Side-chain swaps in a nanobody against Spirosoma ribonuclease VapC

The starting design was a 123-residue nanobody (VHH), modelled with all three CDR loops against a largely helical face of its target, the ribonuclease VapC from Spirosoma.

Target sequence: MTNPSGLFVDTNALIRLLEGDELVITLLSDRLVYASVITEMEMQCKANQPTEERKLIKSLLNDCIIIELTPQVKLEAIKIRRTTRMKLMDSIVAASARFHGLPIVTGDNAFERVAHLDLILLPPR

Starting nanobody: QVQLQESGGGLVQAGGSLRLTCALSERINFLRAMGWFRQPPGKEREFVASLSWVDGSTHYTDSVKGRFTISRDNAENTLYLQMNSLKTEDTAVYYCAAAVGLPGTDDEDYNYWGQGTQVTVSS

Modelled complex:
């Protein structure tokens, strides 16, 4: 089930990509990129989003492999929330990466608390 | 390693035509748009045209509208600029560029650049 050439991204990492962050562009340039259903939803939930921006975001998400909230990911998220007390949405993001054995690319150092999660921490902007 | 390579430049008389080609060495992950910029002698590089990889829409700077056409091949690894009714003011080094973020008309919106091809329009 693992894909060692793949990388998992959180919402902020994808926003950095859209904004032209060269480090994120380089890191993701030759990889399969995975994201949670939480990220898929978060990026599309803004009210009054311009049509052109919505097209770009949908195109970006279509280039990602979306990890669904399966029963297995759900159980993993419950374990993570209990052991780390992370917010439930962050626990689902972490679970999506950890259950599938994918390193997570994020600027949020809170993910360091998750045992057995491979972390690629982006430096502050 | 992504490389963009322009070709098709040269010397042409005013009123003539040239077709510029930009070849991508490999697929660009998250490609949103490609475009053409130009740098006239002694001036800063300026936007010419762009083509969205998302919906195929095009944008042109005012001075080239109706004369220049941006397009791509079906394999999506080659970008073209058809330049008709050329003027001496079109003399410049022409650069191909690719954007993986939000595309626009500024140099900083583009993440990959070619080395340029010279276009010289003589009167």
């Amino acid at each position: 089930m693992t894909n060692p050439s793949g990388l998992f991204v959180d919402t902020n990492a994808l926003i950095r990509l859209l904004e032209g962050d060269e480090l994120v562009i380089t890191l993701l340039s030759d990889r399969l990129v995975y994201a949670s259903v939480i990220t898929e939803m978060e990026m599309q939930c803004k009210a009054n989003q311009p049509t052109e921006e919505r097209k770009l975001i949908k195109s970006l998400l279509n280039d990602c492999i979306i990890i669904e909230l399966t029963p297995q990911v759900k159980l993993e998220a419950i374990k993570i929330r209990r052991t780390t007390r992370m917010k439930l949405m962050d626990s689902i993001v972490a679970a999506s990466a950890r259950f599938h054995g994918l390193p997570i690319v994020t600027g949020d150092n809170a993910f360091e608390r998750v045992a057995h999660l491979d972390l690629i921490l982006l430096p502050p902007r | 390693q992504v490389q963009l390579q322009e070709s098709g430049g040269g010397l042409v008389q005013a009123g003539g035509s040239l077709r510029l080609t930009c070849a991508l060495s490999e697929r660009i992950n998250f490609l949103r748009a490609m475009g053409w910029f130009r740098q006239p002698p002694g001036k800063e590089r300026e936007f010419v045209a762009s083509l969205s990889w998302v919906d195929g829409s095009t944008h042109y700077t005012d001075s080239v509208k109706g004369r220049f056409t941006i397009s791509r091949d079906n394999a999506e690894n080659t970008l073209y600029l058809q330049m008709n009714s050329l003027k001496t003011e079109d003399t410049a080094v022409y650069y191909c560029a690719a954007a993986v973020g939000l595309p626009g008309t500024d140099d900083e919106d583009y993440n990959y650049w070619g080395q340029g091809t010279q276009v010289t329009v003589s009167s």

Residues are numbered sequentially along each chain, with no antibody scheme. In the binder's CDR1, Phe30 sat among target Leu17, Leu28, Val33, Leu60 and Asp63, Asn29 hydrogen-bonded to the target backbone, and Arg32 paired with target Asp63. In CDR2, Val54 and Asp55 met target Lys55. In CDR3, Val100 and Asn111 rested against target Ile25, while Leu102 and Pro103 lay against target Leu56.

However believable they look, the structures and binding effects here were all computed, and none was measured. Each variant was made from the best design so far, called the template, and every swap was in the binder.

1. Y112R replaced a CDR3 tyrosine that only grazed target Ile25 and Ser29. Predicted binding was improved, and this variant became the template. Arg112 formed a salt bridge with target Glu22 and a hydrogen bond to target Thr26, so the long, positive side chain probably reached polar partners that tyrosine had left unused. Elsewhere, binder Asn29 and Phe30 gained backbone hydrogen bonds to target Ser29 and Asp63 respectively, while binder Leu102 lost its backbone bond to target Leu18 and met target Gly20.

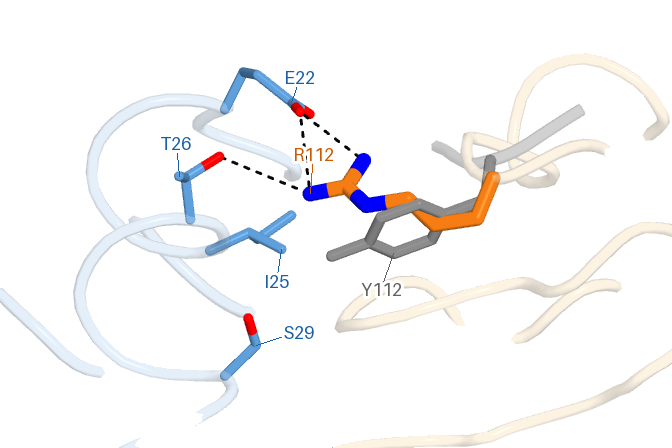
Y112R, with the old side chain in gray, the new one in orange, and target Glu22, Ile25, Thr26 and Ser29 in blue. Each close-up shows one of several predicted models, with close polar atoms joined by dashes; the text counts only contacts that most of the models share.

2. V54I, V100I and G101Y came together. Val54 had rested against target Ser59 and Val100 against target Ile25, while Gly101 had skimmed target Leu17, Leu18 and Ile25. The variant was predicted to bind far more weakly. It could not be placed reliably on the target, which left no new contacts to read. A tyrosine ring may have crowded the spot where glycine lay, but the three effects could not be separated.

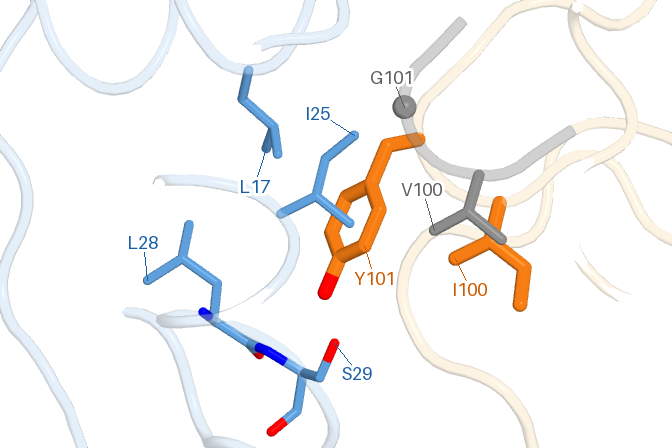
G101Y and V100I with target Leu17, Ile25, Leu28 and Ser29.

3. L102W put tryptophan in place of the CDR3 leucine lying against target Gly20. Predicted binding was reduced, and the binding geometry became uncertain. The broad indole ring was perhaps too large to sit so near the backbone of this target loop.

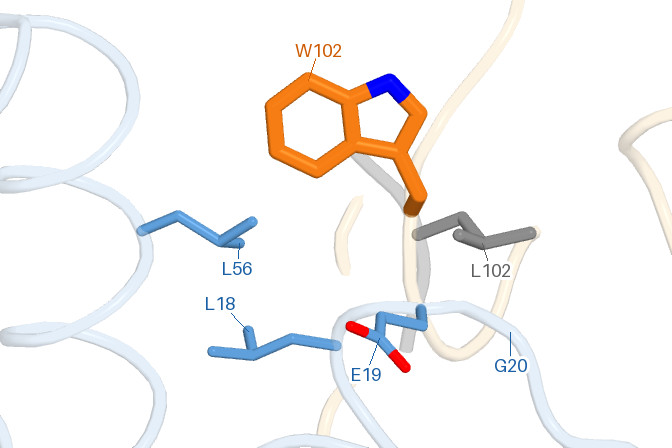
L102W beside target Leu18, Glu19, Gly20 and Leu56.

4. R112S exchanged the arginine that bonded to target Glu22 and Thr26 for serine. This swap was expected to hurt badly, and no dependable model of the complex emerged. Serine can hydrogen-bond, but it is short and neutral, so it probably could not stand in for either interaction.

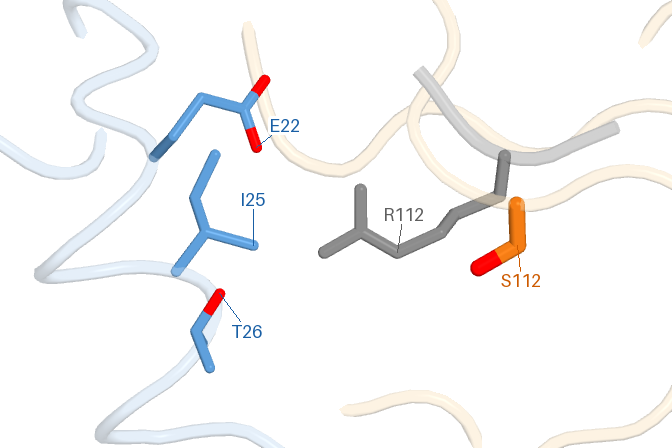
R112S with target Glu22, Ile25 and Thr26.

5. F30Y, D55F and R112K altered all three loops. Phe30 had nestled among target Leu17, Leu28, Val33, Leu60, Asp63 and Cys64, Asp55 had no steady partner in this template, and Arg112 had held target Glu22 and Thr26. Predicted binding was greatly reduced, with no trustworthy placement of the nanobody. Lysine kept the positive charge, but whether it could substitute for arginine remained unknown, because either accompanying swap might have caused the loss.

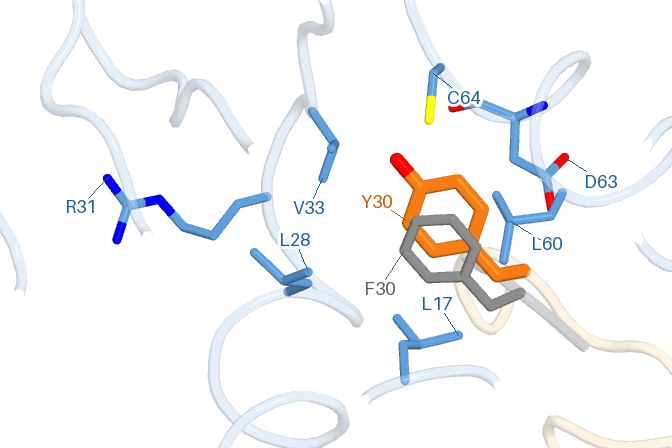
F30Y, with the variant laid onto the template's pose, among target Leu17, Leu28, Val33, Leu60 and Cys64.

6. V100P introduced proline where the CDR3 valine touched target Ile25. The variant was predicted to bind more weakly, and its contacts could not be assigned with confidence. Proline is also nonpolar, but it restricts the backbone and lacks an amide hydrogen, so it may have disturbed the shape of the loop.

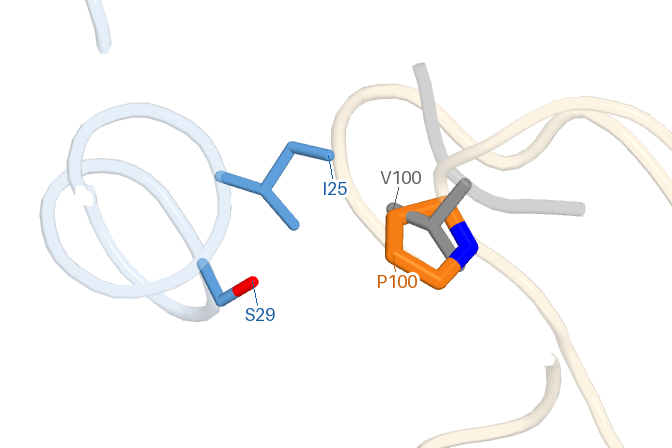
V100P near target Ile25 and Ser29.

7. D55V changed the CDR2 aspartate, which made no lasting target contact in this template. Predicted binding fell sharply, and the nanobody found no well-defined position. The template's contacts did not explain this. One possibility is that a branched, hydrophobic residue suited the loop or its charged surroundings less well than a polar one.

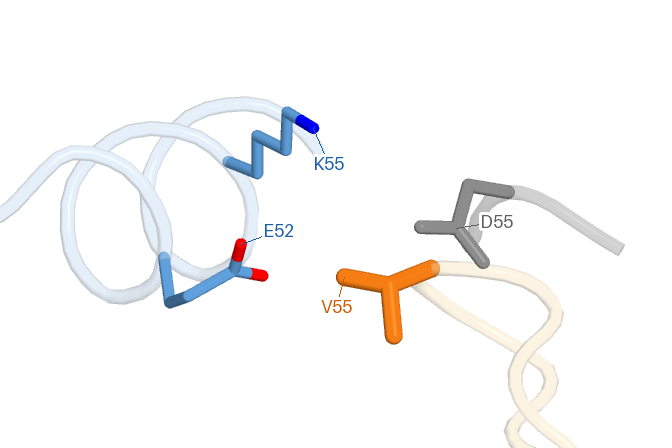
D55V with target Glu52 and Lys55.

8. F30Y, now alone, added a hydroxyl to the ring surrounded by target Leu17, Leu28, Val33, Leu60, Asp63 and Cys64. That was enough for a prediction of much weaker binding. No reliable complex was obtained, but the likely problem was fitting a polar group into a snug, mostly hydrophobic pocket, where it would need both room and a hydrogen-bond partner. This swap could have accounted for the loss in variant 5, though that did not clear the other two.

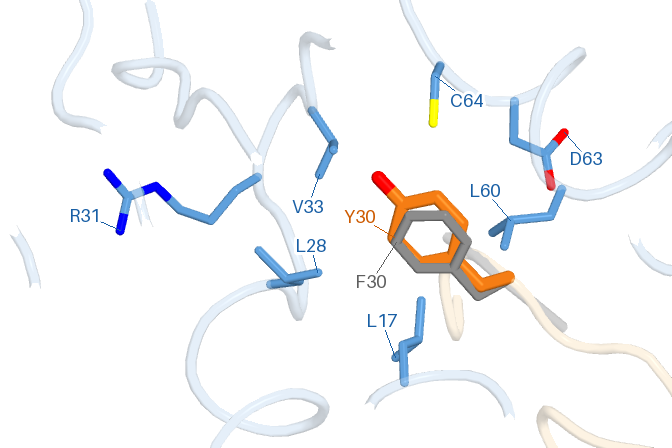
F30Y among target Leu17, Leu28, Val33, Leu60, Asp63 and Cys64.

9. N29W replaced the CDR1 asparagine that hydrogen-bonded to the backbone of target Leu28 and Arg31. It had also lain against target Ser29 and shared a backbone hydrogen bond with it. The swap was expected to hurt severely, and it left the binding arrangement unresolved. A small amide is well suited to bonding with exposed backbone, and tryptophan probably could not reproduce that close geometry.

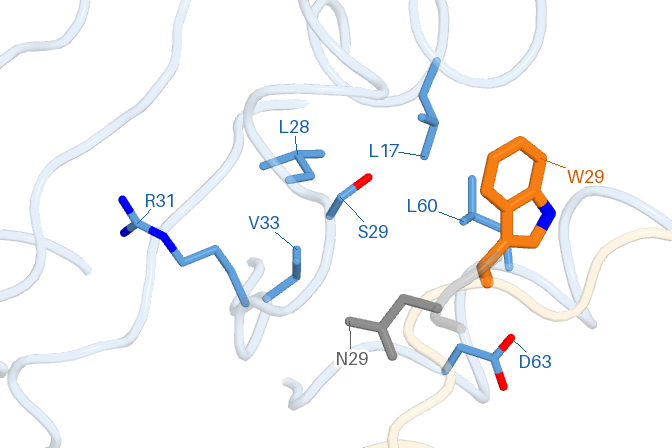
N29W with target Leu28, Ser29, Arg31, Val33 and Asp63.

10. N29T, D106E and R112Y were combined. Asn29 had bonded to the backbone of target Leu28, Ser29 and Arg31, Asp106 in CDR3 had no regular contact, and Arg112 had engaged target Glu22 and Thr26. Much weaker binding was predicted, without a convincing fit to the target. Undoing the earlier gain at position 112 probably contributed, and threonine may have been too short to replace the amide, but no swap was isolated here.

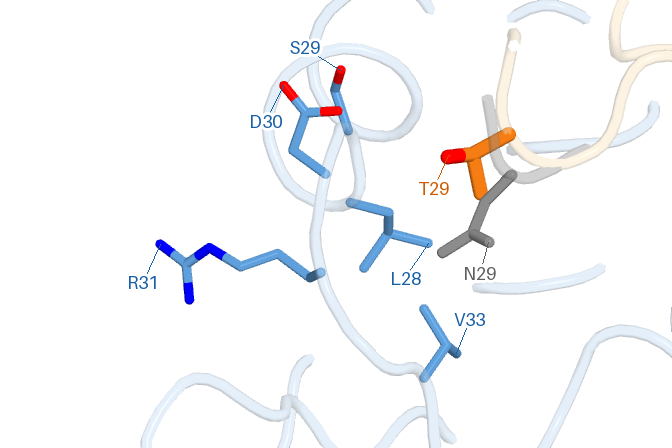
N29T beside target Leu28, Ser29, Asp30, Arg31 and Val33.

11. R32N put asparagine in place of a CDR1 arginine that lay along target Leu56 and Ser59, hydrogen-bonded to that serine and formed a salt bridge with target Asp63. The variant was predicted to bind more tightly and became the template, carrying Arg112 with it. Asn32 kept only the contact with target Leu56, so the contacts alone did not explain the gain. Possibly the cost of immobilizing and partly desolvating the arginine had outweighed what its bonds returned.

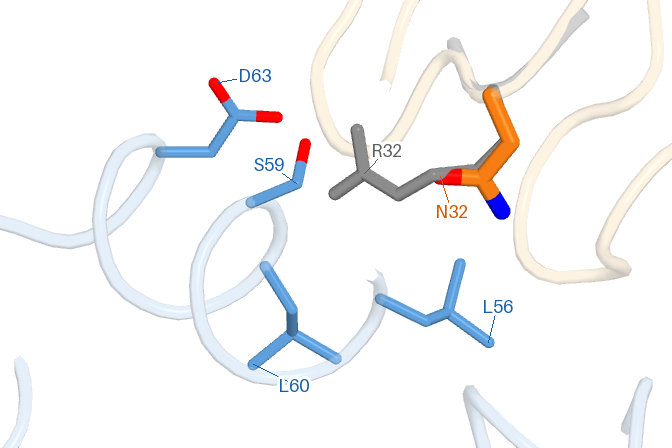
R32N with target Leu56, Ser59, Leu60 and Asp63.

12. N29T, L102F and R112Y were made on the new template. Asn29 had held the backbone of target Leu28, Ser29 and Arg31, Leu102 had touched target Gly20, and Arg112 had bonded to target Glu22 and Thr26. Predicted binding was greatly reduced, and the modelled complex was too uncertain to interpret. Changing two polar anchors while adding bulk beside the target loop offered several plausible causes, with no way to rank them.

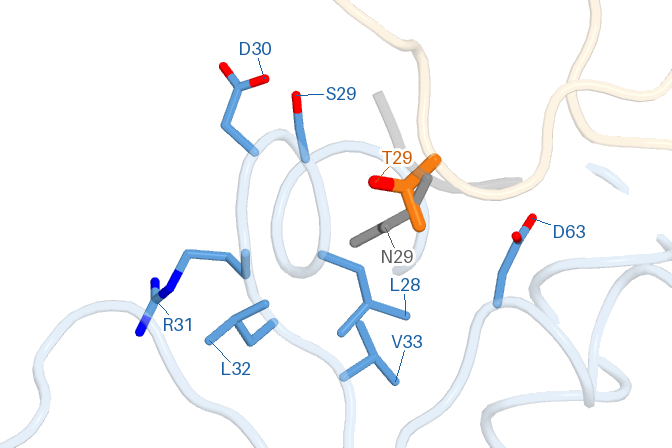
N29T with target Leu28, Ser29, Asp30, Arg31, Leu32 and Asp63.

13. V54L, V100T and G101D changed CDR2 and CDR3. Val54 had contacted target Lys55 and Ser59, Val100 had met target Ile25, and Gly101 had lightly brushed target Leu17, Leu18 and Ile25. Together the swaps were expected to hurt a great deal, and no clear binding mode was found. Placing a hydroxyl and a negative charge against a hydrophobic patch was a likely cause, although the leucine could also have contributed.

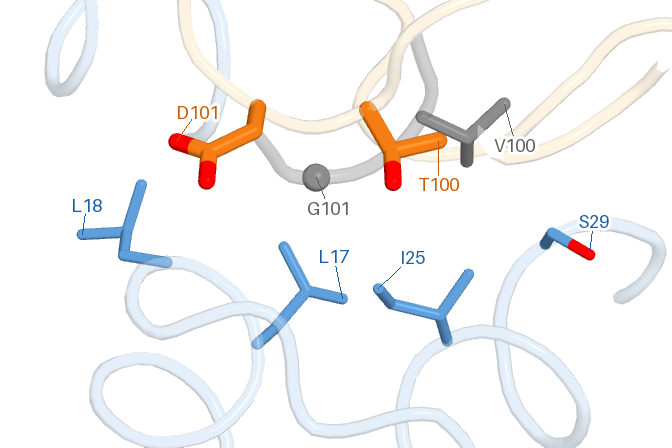
G101D and V100T, with the variant laid onto the template's pose, near target Leu17, Leu18, Ile25 and Ser29.

14. G101V alone gave a side chain to the glycine at the edge of target Leu17, Leu18 and Ile25. The variant was predicted to bind far more weakly. Val101 did settle against all three residues, but binder Asn32 lost target Leu56, and binder Val54 lost target Lys55 and Ser59. The added bulk seemed to lever the nanobody away from that helix, so closer local packing came at a cost across the interface.

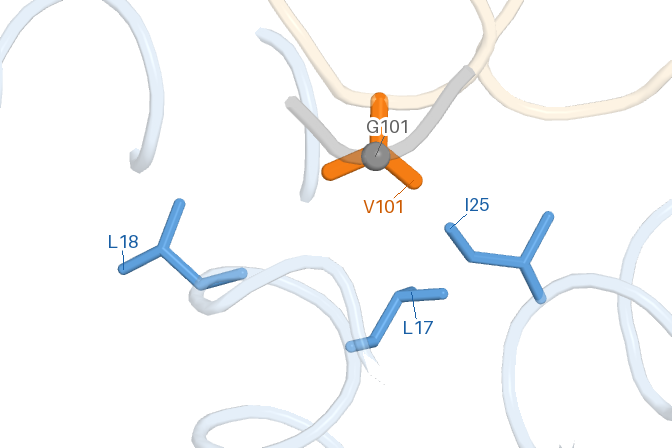
G101V with target Leu17, Leu18 and Ile25.

15. D55Q replaced the aspartate, which in this template formed a salt bridge with target Lys55. Predicted binding was essentially unchanged, and the template kept Asp55. Gln55 made only glancing contact with target Glu52 and Lys55, while binder Gln1 gained a backbone hydrogen bond to target Asp30. The salt bridge therefore appeared dispensable. Taken with D55V on the earlier template, this suggested that polarity mattered more here than charge.

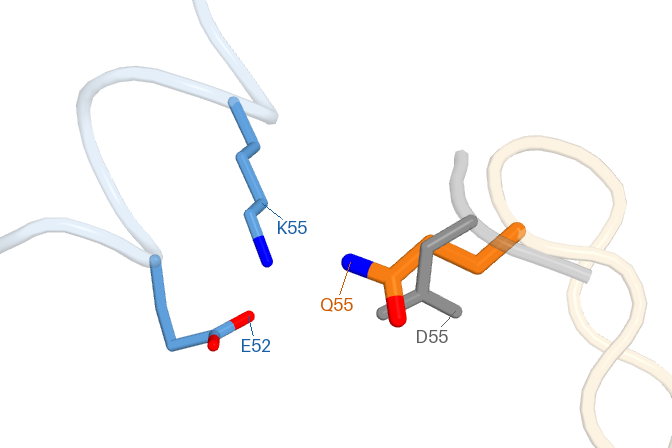
D55Q beside target Glu52 and Lys55.

16. V54I, L102G and D109Y came as a set. Val54 had lain against target Lys55 and Ser59, Leu102 had met target Gly20, and Asp109 in CDR3 had no consistent partner. Predicted binding was improved, and all three swaps entered the template. Ile54 contacted target Lys55 and Leu56, Gly102 made a backbone-to-backbone hydrogen bond with target Leu17, and Tyr109 found no steady contact. Binder Asn29 lost its bond to target Leu28, and binder Asn32 lost touch with target Leu56. Glycine may have let CDR3 approach more closely while isoleucine extended the hydrophobic contact, but no single swap could be credited.

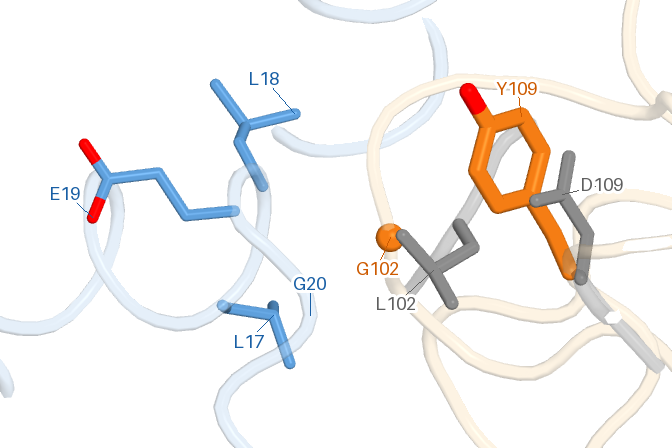
L102G and D109Y with target Leu17, Leu18, Glu19 and Gly20.

17. G102R put arginine at the glycine whose backbone bonded to target Leu17. Predicted binding dropped steeply. Arg102 lay against target Glu19 and Gly20, with no salt bridge and without the backbone bond. Binder Ile54 lost target Leu56, although binder Pro103 picked it up and binder Asn29 regained its bond to target Leu28. As with tryptophan earlier, a large side chain here probably kept the loop from its preferred fit.

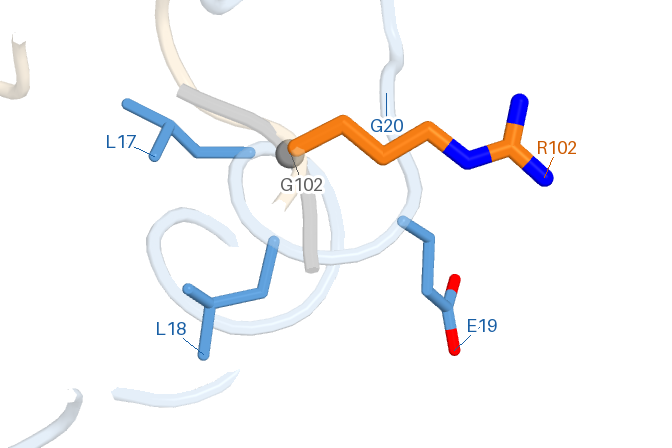
G102R beside target Leu17, Leu18, Glu19 and Gly20.

18. R112Y, on its own, restored the starting tyrosine in place of the arginine bonded to target Glu22 and Thr26. The variant was predicted to bind much more weakly and could not be positioned with any certainty. Those polar interactions apparently still mattered after the other loop changes, in line with the result for serine.

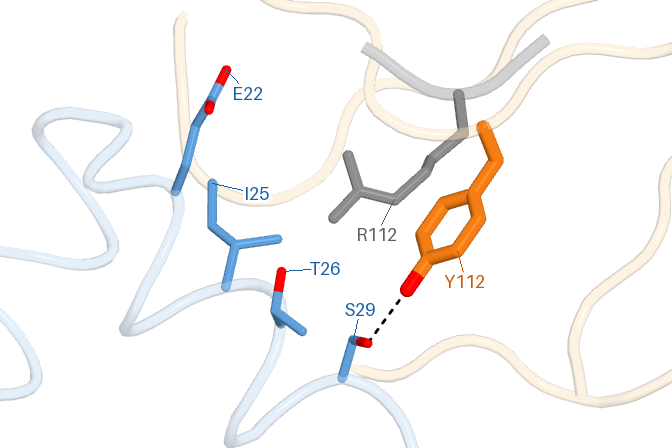
R112Y with target Glu22, Ile25, Thr26 and Ser29.

The best design overall was variant 16, which carried R32N, V54I, L102G, D109Y and Y112R. It was predicted to bind far more tightly than the starting nanobody, and its interface was modelled with confidence.

Final nanobody: QVQLQESGGGLVQAGGSLRLTCALSERINFLNAMGWFRQPPGKEREFVASLSWIDGSTHYTDSVKGRFTISRDNAENTLYLQMNSLKTEDTAVYYCAAAVGGPGTDDEYYNRWGQGTQVTVSS

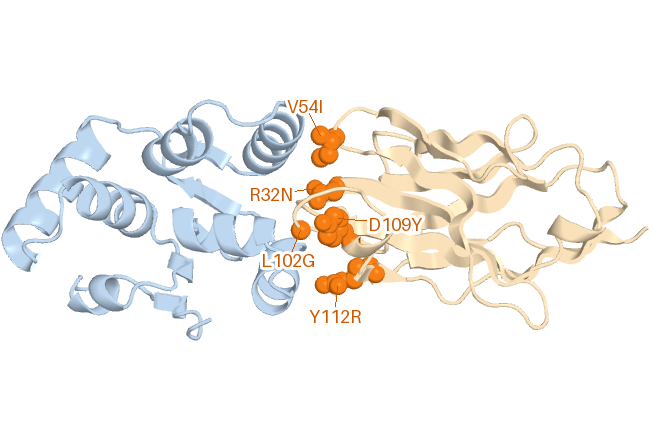
The whole final complex, with the target in pale blue, the binder in pale orange and the side chains that differ from the start as orange spheres.

For this target, the predictions favored three main anchors on the binder: phenylalanine at 30 in the pocket lined by target Leu17, Leu28, Val33 and Leu60, asparagine at 29 against the target backbone around Ser29 and Arg31, and arginine at 112 reaching target Glu22 and Thr26. Modest aliphatic side chains supported them, with binder Val100 on target Ile25 and binder Ile54 on target Lys55 and Leu56. The favored CDR3 had glycine at 101 and 102, the latter bonding to the backbone of target Leu17, though Gly102 was only introduced together with Ile54 and Tyr109. Asparagine was preferred to arginine at binder position 32, and either aspartate or glutamine served at 55.

The predictions argued against a ring hydroxyl at binder position 30, tryptophan at 29, valine at 55, proline at 100, added bulk at 101 or 102, and serine or tyrosine at 112. Overall they favored a compact CDR3 and a few well-matched side chains, and an extra contact or salt bridge did not by itself mean tighter predicted binding.